The binder covers a mostly helical surface of a HEPN domain-containing protein from Thermoproteota, where exposed nonpolar side chains lie among charged residues and beside a short loop. It is an 80-residue minibinder that lays two helices across this patch.

Target sequence: MTHSSRVAGLSYGRYRDWLDEALDDLEAARRLFELGMWSKVCFFSYQAAEKSLKALCIKKLGKYVHTHSVTRLLGELSIVIDLPLGLFERVGRLDRHYIPTRYPNAWPELPPHKHYSGADAEEALNAASEVVELVRREVERDP

Starting binder sequence: QSILEELRAERDVLRALIRRILHRLDAVRRAAEAAGAEMSPEQEEEYANLISQLSVVHRMLQKVRREKRREERRERRRRQ

Predicted starting complex, target first:
Amino acid sequence: MTHSSRVAGLSYGRYRDWLDEALDDLEAARRLFELGMWSKVCFFSYQAAEKSLKALCIKKLGKYVHTHSVTRLLGELSIVIDLPLGLFERVGRLDRHYIPTRYPNAWPELPPHKHYSGADAEEALNAASEVVELVRREVERDP
Amino acid sequence: QSILEELRAERDVLRALIRRILHRLDAVRRAAEAAGAEMSPEQEEEYANLISQLSVVHRMLQKVRREKRREERRERRRRQ
């Protein structure tokens, strides 16, 4: 069966695909951190958080939430799950690492590296790691 | 009204408040996007304030959920 699936239809395979991509992005962010590539760490940290929260929205809410805001995705989930204290504040800063594409299907143009510090990258990586771990735990609680 | 009914009503009020705050956050983001890629200092302050409100309201919702779970356990023990 092809994945030309119904627009409104969701499957366990779809949320798992989003989560798999999020884990891949998080691993990329960790590797880039070791290399000191701070702006790319921030971008991939944002991507990992966004994809993992979208996966959880599909699993918990039965819907794809059309946003690039990590804060909005987390807010949707906060209605039905308990979140660690301070998570909204730690995650709210990830939203500024979103880079909209200039054209449909184009690759994003990453921000200039000299505007980012190792502290910025560490903050972003830690926030993304916390979000991904929350998502993994919530998926495990409700297989 | 029973304790559980009161807790469910409070939960529903807090959920509705979260949805309103999320709507406000979206409005700030859309306004910033329409004006350019960067938020002004005023927009950043409003966004941070809304995130703080969201955090507070979610914490209140967590307390209501905990209290509701405790009352549900009490009801089960009374029936056993």
């Amino acid at each position: 069966m092809t994945h030309s699936s119904r627009v409104a239809g969701l499957s366990y395979g779809r949320y798992r695909d989003w989560l798999d991509e999020a884990l891949d992005d998080l691993e990329a962010a960790r590797r880039l951190f070791e290399l000191g590539m701070w702006s790319k760490v921030c971008f991939f940290s944002y991507q990992a958080a966004e994809k993992s929260l979208k996966a959880l929205c599909i699993k918990k809410l039965g819907k794809y939430v059309h946003t690039h805001s990590v804060t909005r995705l987390l807010g949707e989930l906060s209605i039905v799950i308990d979140l660690p204290l301070g998570l909204f504040e730690r995650v709210g800063r990830l939203d500024r690492h979103y880079i909209p594409t200039r054209y449909p299907n184009a690759w994003p143009e990453l921000p200039p590296h000299k505007h980012y510090s190792g502290a910025d990258a560490e903050e972003a990586l830690n926030a993304a790691s916390e979000v991904v771990e929350l998502v993994r735990r919530e998926v495990e609680r409700d297989p | 009204q029973s304790i559980l009914e009161e807790l469910r009503a409070e939960r529903d009020v807090l959920r509705a408040l979260i949805r309103r705050i999320l709507h406000r956050l979206d409005a700030v983001r859309r306004a910033a996007e329409a004006a350019g890629a960067e938020m002004s200092p005023e927009q950043e302050e409003e966004y941070a304030n809304l995130i703080s409100q969201l955090s507070v309201v979610h914490r209140m919702l967590q307390k209501v959920r905990r209290e509701k779970r405790r009352e549900e356990r009490r009801e089960r023990r009374r029936r056993q």

All structures and effects on binding described here are computed, not measured. Each mutant is compared with the parent sequence, meaning the best design so far, and swaps always refer to the binder.

## Mutant 1

R15Q, S55N and R65E together score far below the parent sequence, and the complex cannot be modelled reliably. Binder Arg15 originally rests on target Ile79, binder Ser55 hydrogen-bonds to target Glu89, and binder Arg65 forms a salt bridge with target Asp82. Glutamate at 65 could turn that attraction into repulsion.

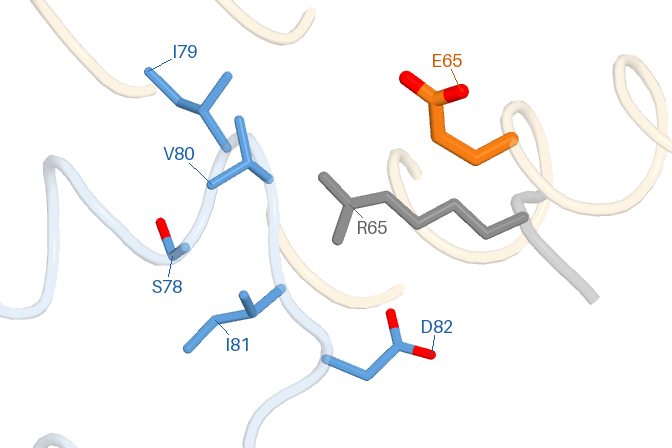
R65E beside target Ser78 to Asp82, with the old side chain in gray, the new one in orange and target residues in blue. Dashes in these pictures mark polar contacts in a single prediction; the text goes by what most predictions agree on, which may be fewer bonds.

## Mutant 2

I18W with L54M is predicted to impair binding severely. In the parent sequence, Ile18 and Leu54 make nonpolar contacts with target Ile79 and Phe88, respectively. Tryptophan may be too bulky here, although no dependable model is available to show it.

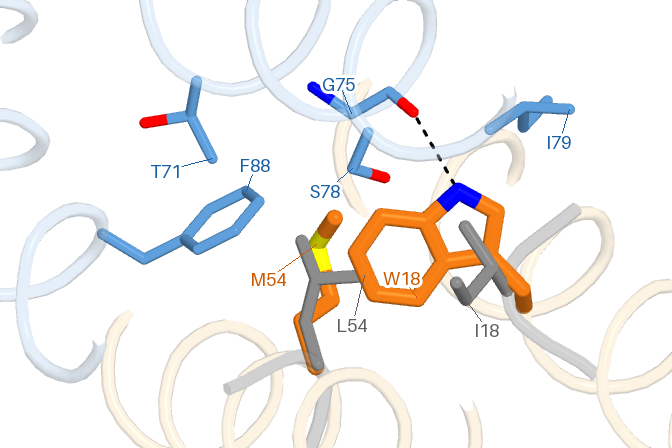
I18W and L54M near target Gly75, Ile79 and Phe88.

## Mutant 3

Combining R29P, S55H and R59I scores far below the parent sequence and leaves the binder's placement uncertain. The replaced residues supply a salt bridge to target Asp95, a hydrogen bond to Glu89 and contact with Leu85. Proline, lacking a backbone amide hydrogen, may also disrupt the first helix.

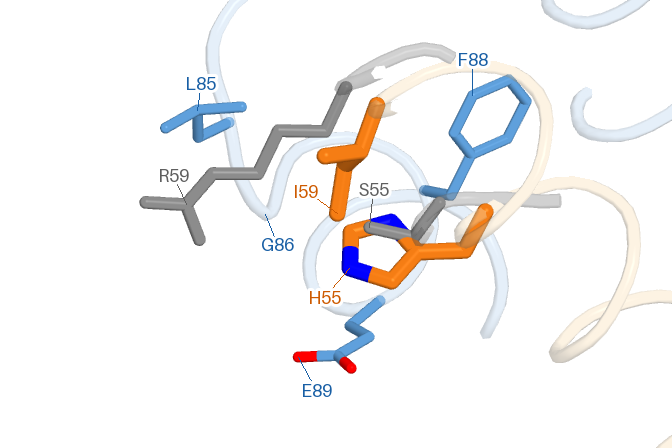
S55H and R59I beside target Leu85, Phe88 and Glu89.

## Mutant 4

L54F, R65N and R69F are predicted to impair binding greatly. Binder Phe54 reaches beyond target Phe88 to Gly75, Ser78 and Leu83, but binder Asn65 loses the salt bridge to target Asp82 and the nearby backbone hydrogen bonds. Binder Phe69 finds no lasting partner. The broader contact at 54 apparently cannot offset the losses.

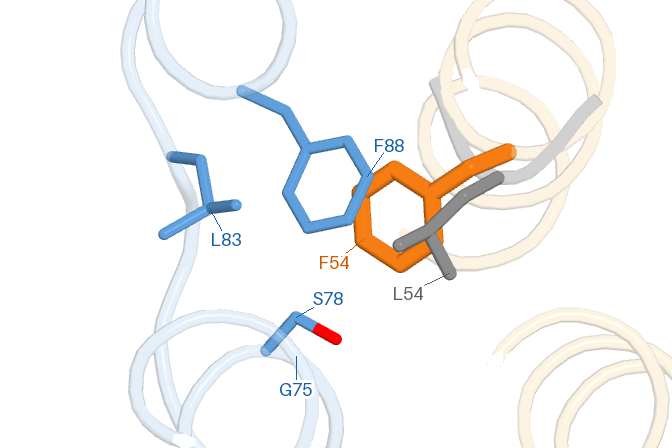
L54F among target Gly75, Ser78, Leu83 and Phe88.

## Mutant 5

H23D with Y47W scores above the parent sequence, and both swaps are carried forward. Binder Asp23 forms a salt bridge with target Arg72, where histidine has no stable contact. Binder Trp47 trades tyrosine's hydrogen bond to target Asp95 for close contact with Gly92 and Asp95. A glycine leaves room on a helix surface for a broad ring, so either shape or charge could explain the gain.

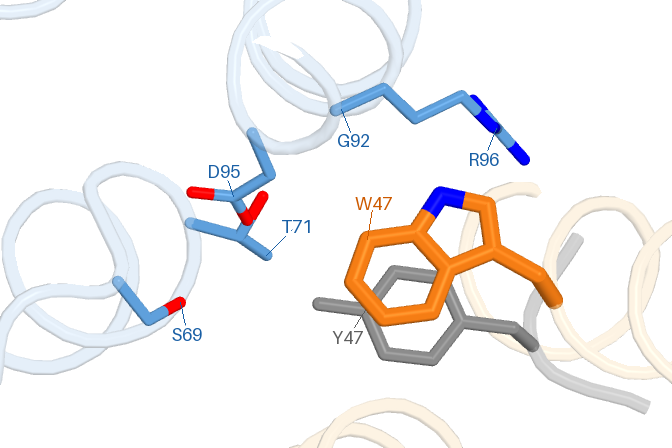
Y47W near target Thr71, Gly92 and Asp95.

## Mutant 6

The pair E33I and H58Y is predicted to impair binding. Binder Ile33 gains contact with target Pro100. Binder Tyr58 keeps histidine's hydrogen bond to the target backbone at Leu83 but moves the other from Ser78 to Ile81. Binder Ile51, Leu61 and Gln62 each lose a contact, suggesting that the longer ring unsettles the second helix.

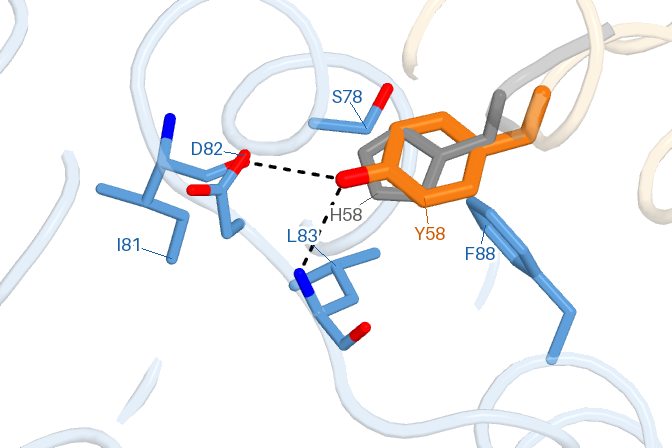
H58Y with target Ser78, Ile81, Leu83 and Phe88.

## Mutant 7

With L22F, D26N and R69P, the binder scores far below the parent sequence and has no convincing docked position. Binder Leu22 normally fits against target Arg72 and Gly75, where a rigid ring may be crowded. D26N removes a charge paired with target Arg72, and proline may distort the second helix.

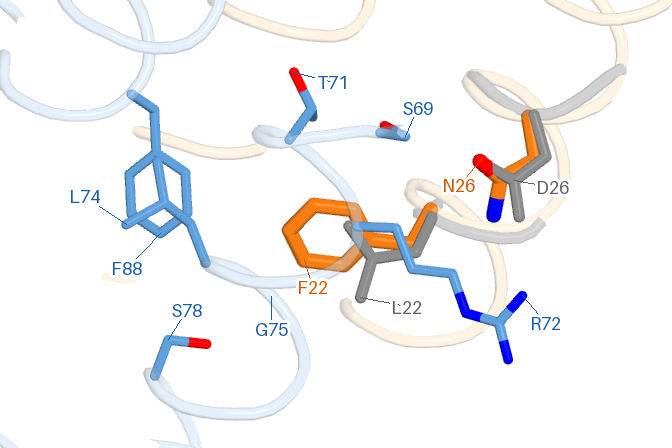
L22F and D26N near target Thr71, Arg72 and Gly75.

## Mutant 8

L22Q, I51Y and S55V are predicted to impair binding sharply, and no trustworthy complex emerges. Glutamine brings a polar group to the leucine's site by target Gly75, tyrosine adds bulk against target Phe88 and Glu89, and valine cannot keep serine's hydrogen bond to Glu89. Any of these could contribute.

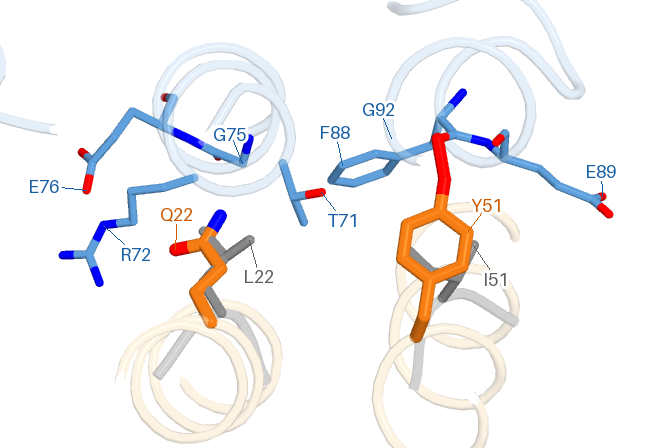
I51Y and L22Q with target Arg72, Gly75, Phe88 and Glu89.

## Mutant 9

L22E plus Q62Y scores far below the parent sequence, with the new contacts unresolved. Burying a carboxylate at binder position 22 is probably costly, even near target Arg72. Tyrosine may also forfeit binder Gln62's hydrogen bond to the backbone of target Leu83.

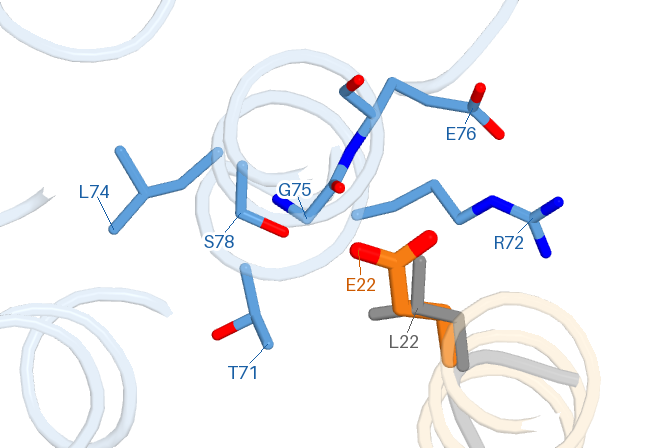
L22E laid onto the parent sequence's pose, near target Arg72, Gly75 and Glu76.

## Mutant 10

Together, I51Y, L54A and R69Y are predicted to impair binding severely, leaving no reliable arrangement of the chains. Binder Ile51 and Leu54 both lean on target Phe88, so enlarging one and shortening the other may spoil that fit. Binder Arg69 only grazes target Asp82 to begin with.

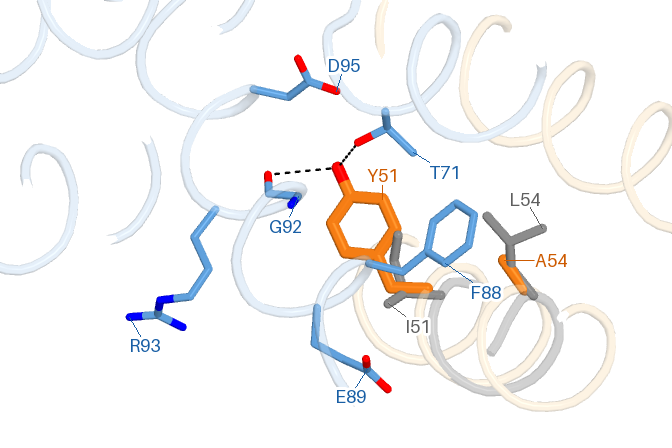
I51Y and L54A around target Phe88 and Glu89.

## Mutant 11

R15A, E33I and E38P are predicted to improve binding, and all three enter the parent sequence. Binder Ala15 still touches target Ile79, though without arginine's backbone hydrogen bond. Binder Ile33 meets target Ile99, a nonpolar pairing that replaces glutamate's glancing contact with target Tyr98. Pro38 makes no lasting contact but may stiffen the binder's loop. Binder Arg19 and Arg29 also gain salt bridges to target Glu76 and Asp95, respectively. No single swap can be credited.

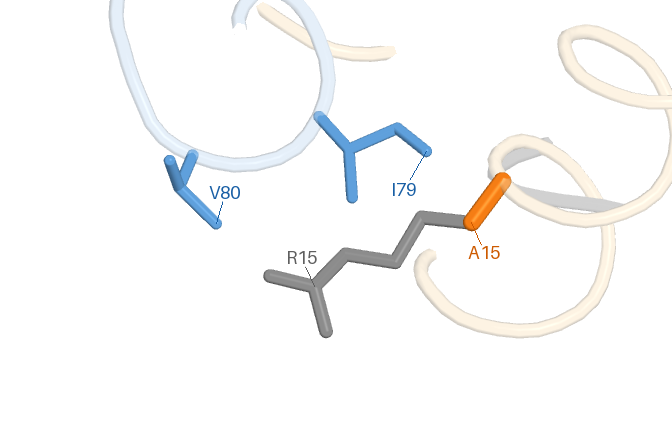
R15A beside target Ile79 and Val80.

## Mutant 12

L22Q with H58Y scores far below the parent sequence. Binder Gln22 gains a hydrogen bond to the backbone of target Arg72 but loses touch with Thr71, while binder Tyr58 gives up the bond to target Ser78. Binder Ile18 and Arg19 also part from target Ile79. The new polar bond seems a poor substitute for close fit.

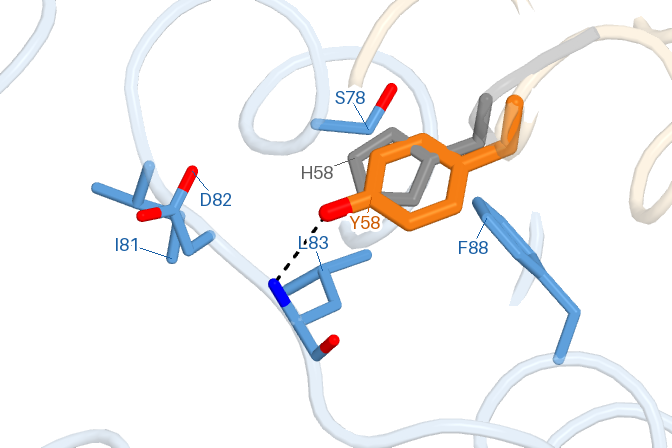
H58Y among target Ser78, Asp82, Leu83 and Phe88.

## Mutant 13

The swaps L54K, Q62E and R65M are predicted to impair binding greatly and yield no credible complex. Lysine puts a charge where leucine meets target Phe88. Target Asp82 would meanwhile lose its arginine partner and acquire an acidic neighbour, so both nonpolar and electrostatic matching probably suffer.

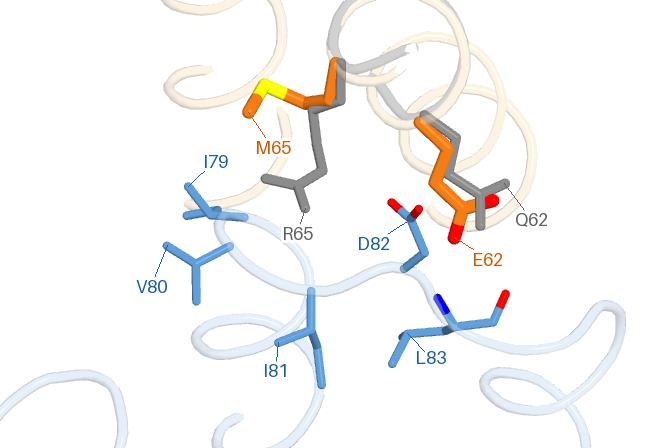
R65M and Q62E laid onto the parent sequence's pose, beside target Val80, Asp82 and Leu83.

## Mutant 14

Paired with R65D, H58Y scores below the parent sequence. Binder Tyr58 again hydrogen-bonds to the target backbone at Ile81 instead of Ser78. Binder Asp65 keeps none of arginine's contacts with target Val80 and Asp82, as might be expected of a short acid near another acid.

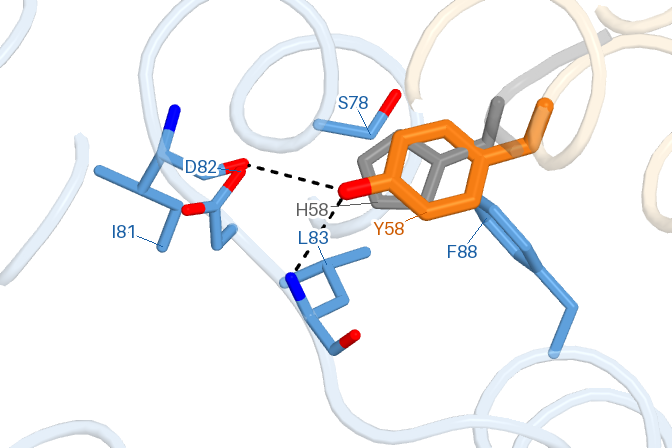
H58Y near target Ser78, Ile81, Asp82 and Leu83.

## Mutant 15

G36D, H58P and R65Y score far below the parent sequence. Binder position 36 stays clear of the target. Of histidine's contacts, binder Pro58 retains only a touch on target Ser78, and it may kink the helix. Binder Tyr65 hydrogen-bonds to the backbone of target Ile79 but cannot replace the salt bridge to Asp82.

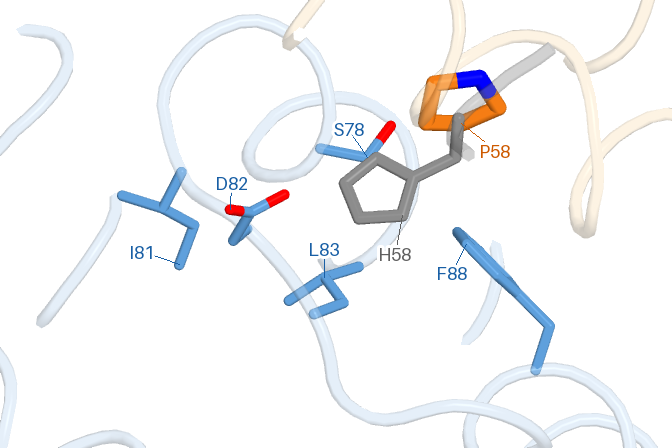
H58P with target Ser78, Asp82, Leu83 and Phe88.

## Mutant 16

Introducing L22Y, R29I and A37Y is predicted to impair binding strongly, and the binder cannot be placed with confidence. Tyrosine at 22 may crowd the target helix near Gly75, while isoleucine at 29 cannot form the salt bridge with target Asp95. Binder Ala37 has no persistent contact to lose.

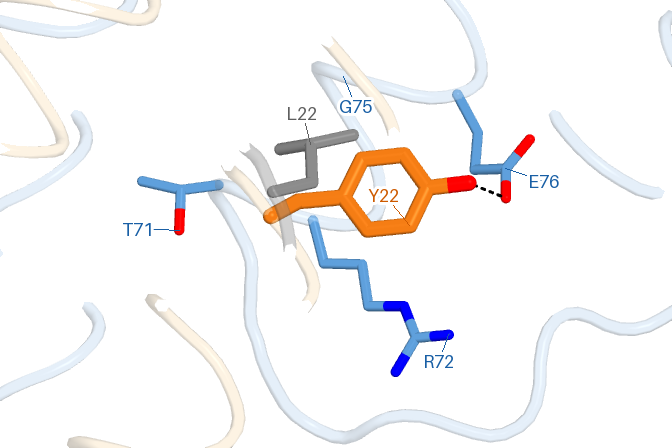
L22Y facing target Thr71, Arg72, Gly75 and Glu76.

## Mutant 17

S55N with Q62K scores about level with the parent sequence, which is retained. Binder Asn55 hydrogen-bonds to target Glu89, which serine now only brushes. Binder Lys62 preserves glutamine's contact with target Asp82 and its bond to the Leu83 backbone. Contacts lost at binder Arg29 and Trp47 may offset any benefit.

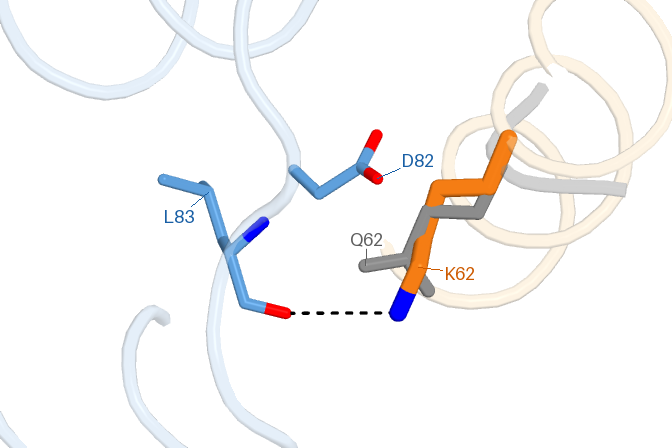
Q62K beside target Asp82 and Leu83.

## Mutant 18

L22M and R29S are predicted to impair binding. Binder Met22 stays against target Arg72 and Gly75, exchanging Thr71 for Glu76. Binder Ser29 loses arginine's salt bridge to target Asp95 and its contacts with Ser69, Tyr98 and Ile99. That loss looks the likelier cause, though neither swap is tested alone.

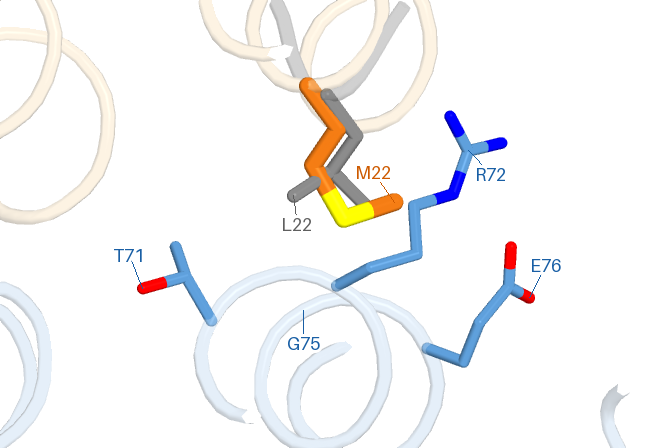
L22M against target Thr71, Arg72, Gly75 and Glu76.

## The resulting design

The best design is mutant 11, which carries R15A, H23D, E33I, E38P and Y47W. It scores far above the starting binder, and its interface is predicted with confidence.

Final binder sequence: QSILEELRAERDVLAALIRRILDRLDAVRRAAIAAGAPMSPEQEEEWANLISQLSVVHRMLQKVRREKRREERRERRRRQ

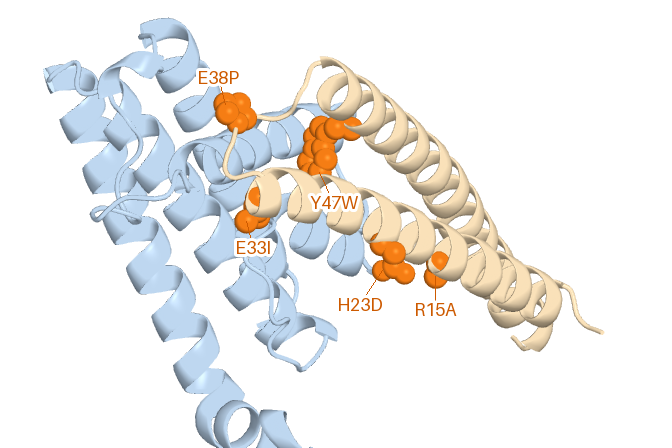
The final complex, with the target in pale blue, the binder in pale orange and side chains that differ from the start as orange spheres.

Because every mutant combines swaps, preferences at single positions are inferences. The predictions favor a closely fitted nonpolar centre: binder Ile18 and Leu61 on target Ile79, binder Leu22 over target Gly75, and binder Ile51 and Leu54 on target Phe88. Binder Trp47 and Ile33 extend this surface to target Gly92 and Ile99.

Around the centre, the predictions favor complementary charges, with binder Asp23 and Asp26 facing target Arg72, and binder Arg19, Arg29 and Arg65 facing target Glu76, Asp95 and Asp82, respectively. The target backbone from Ser78 to Leu83 suits histidine at binder position 58 and a flexible hydrogen-bond donor, glutamine or lysine, at 62. The models argue against aromatic or polar residues at 22, resizing or charging the residues at 51 and 54, replacing His58, Arg29 or Arg65, and placing proline within either helix.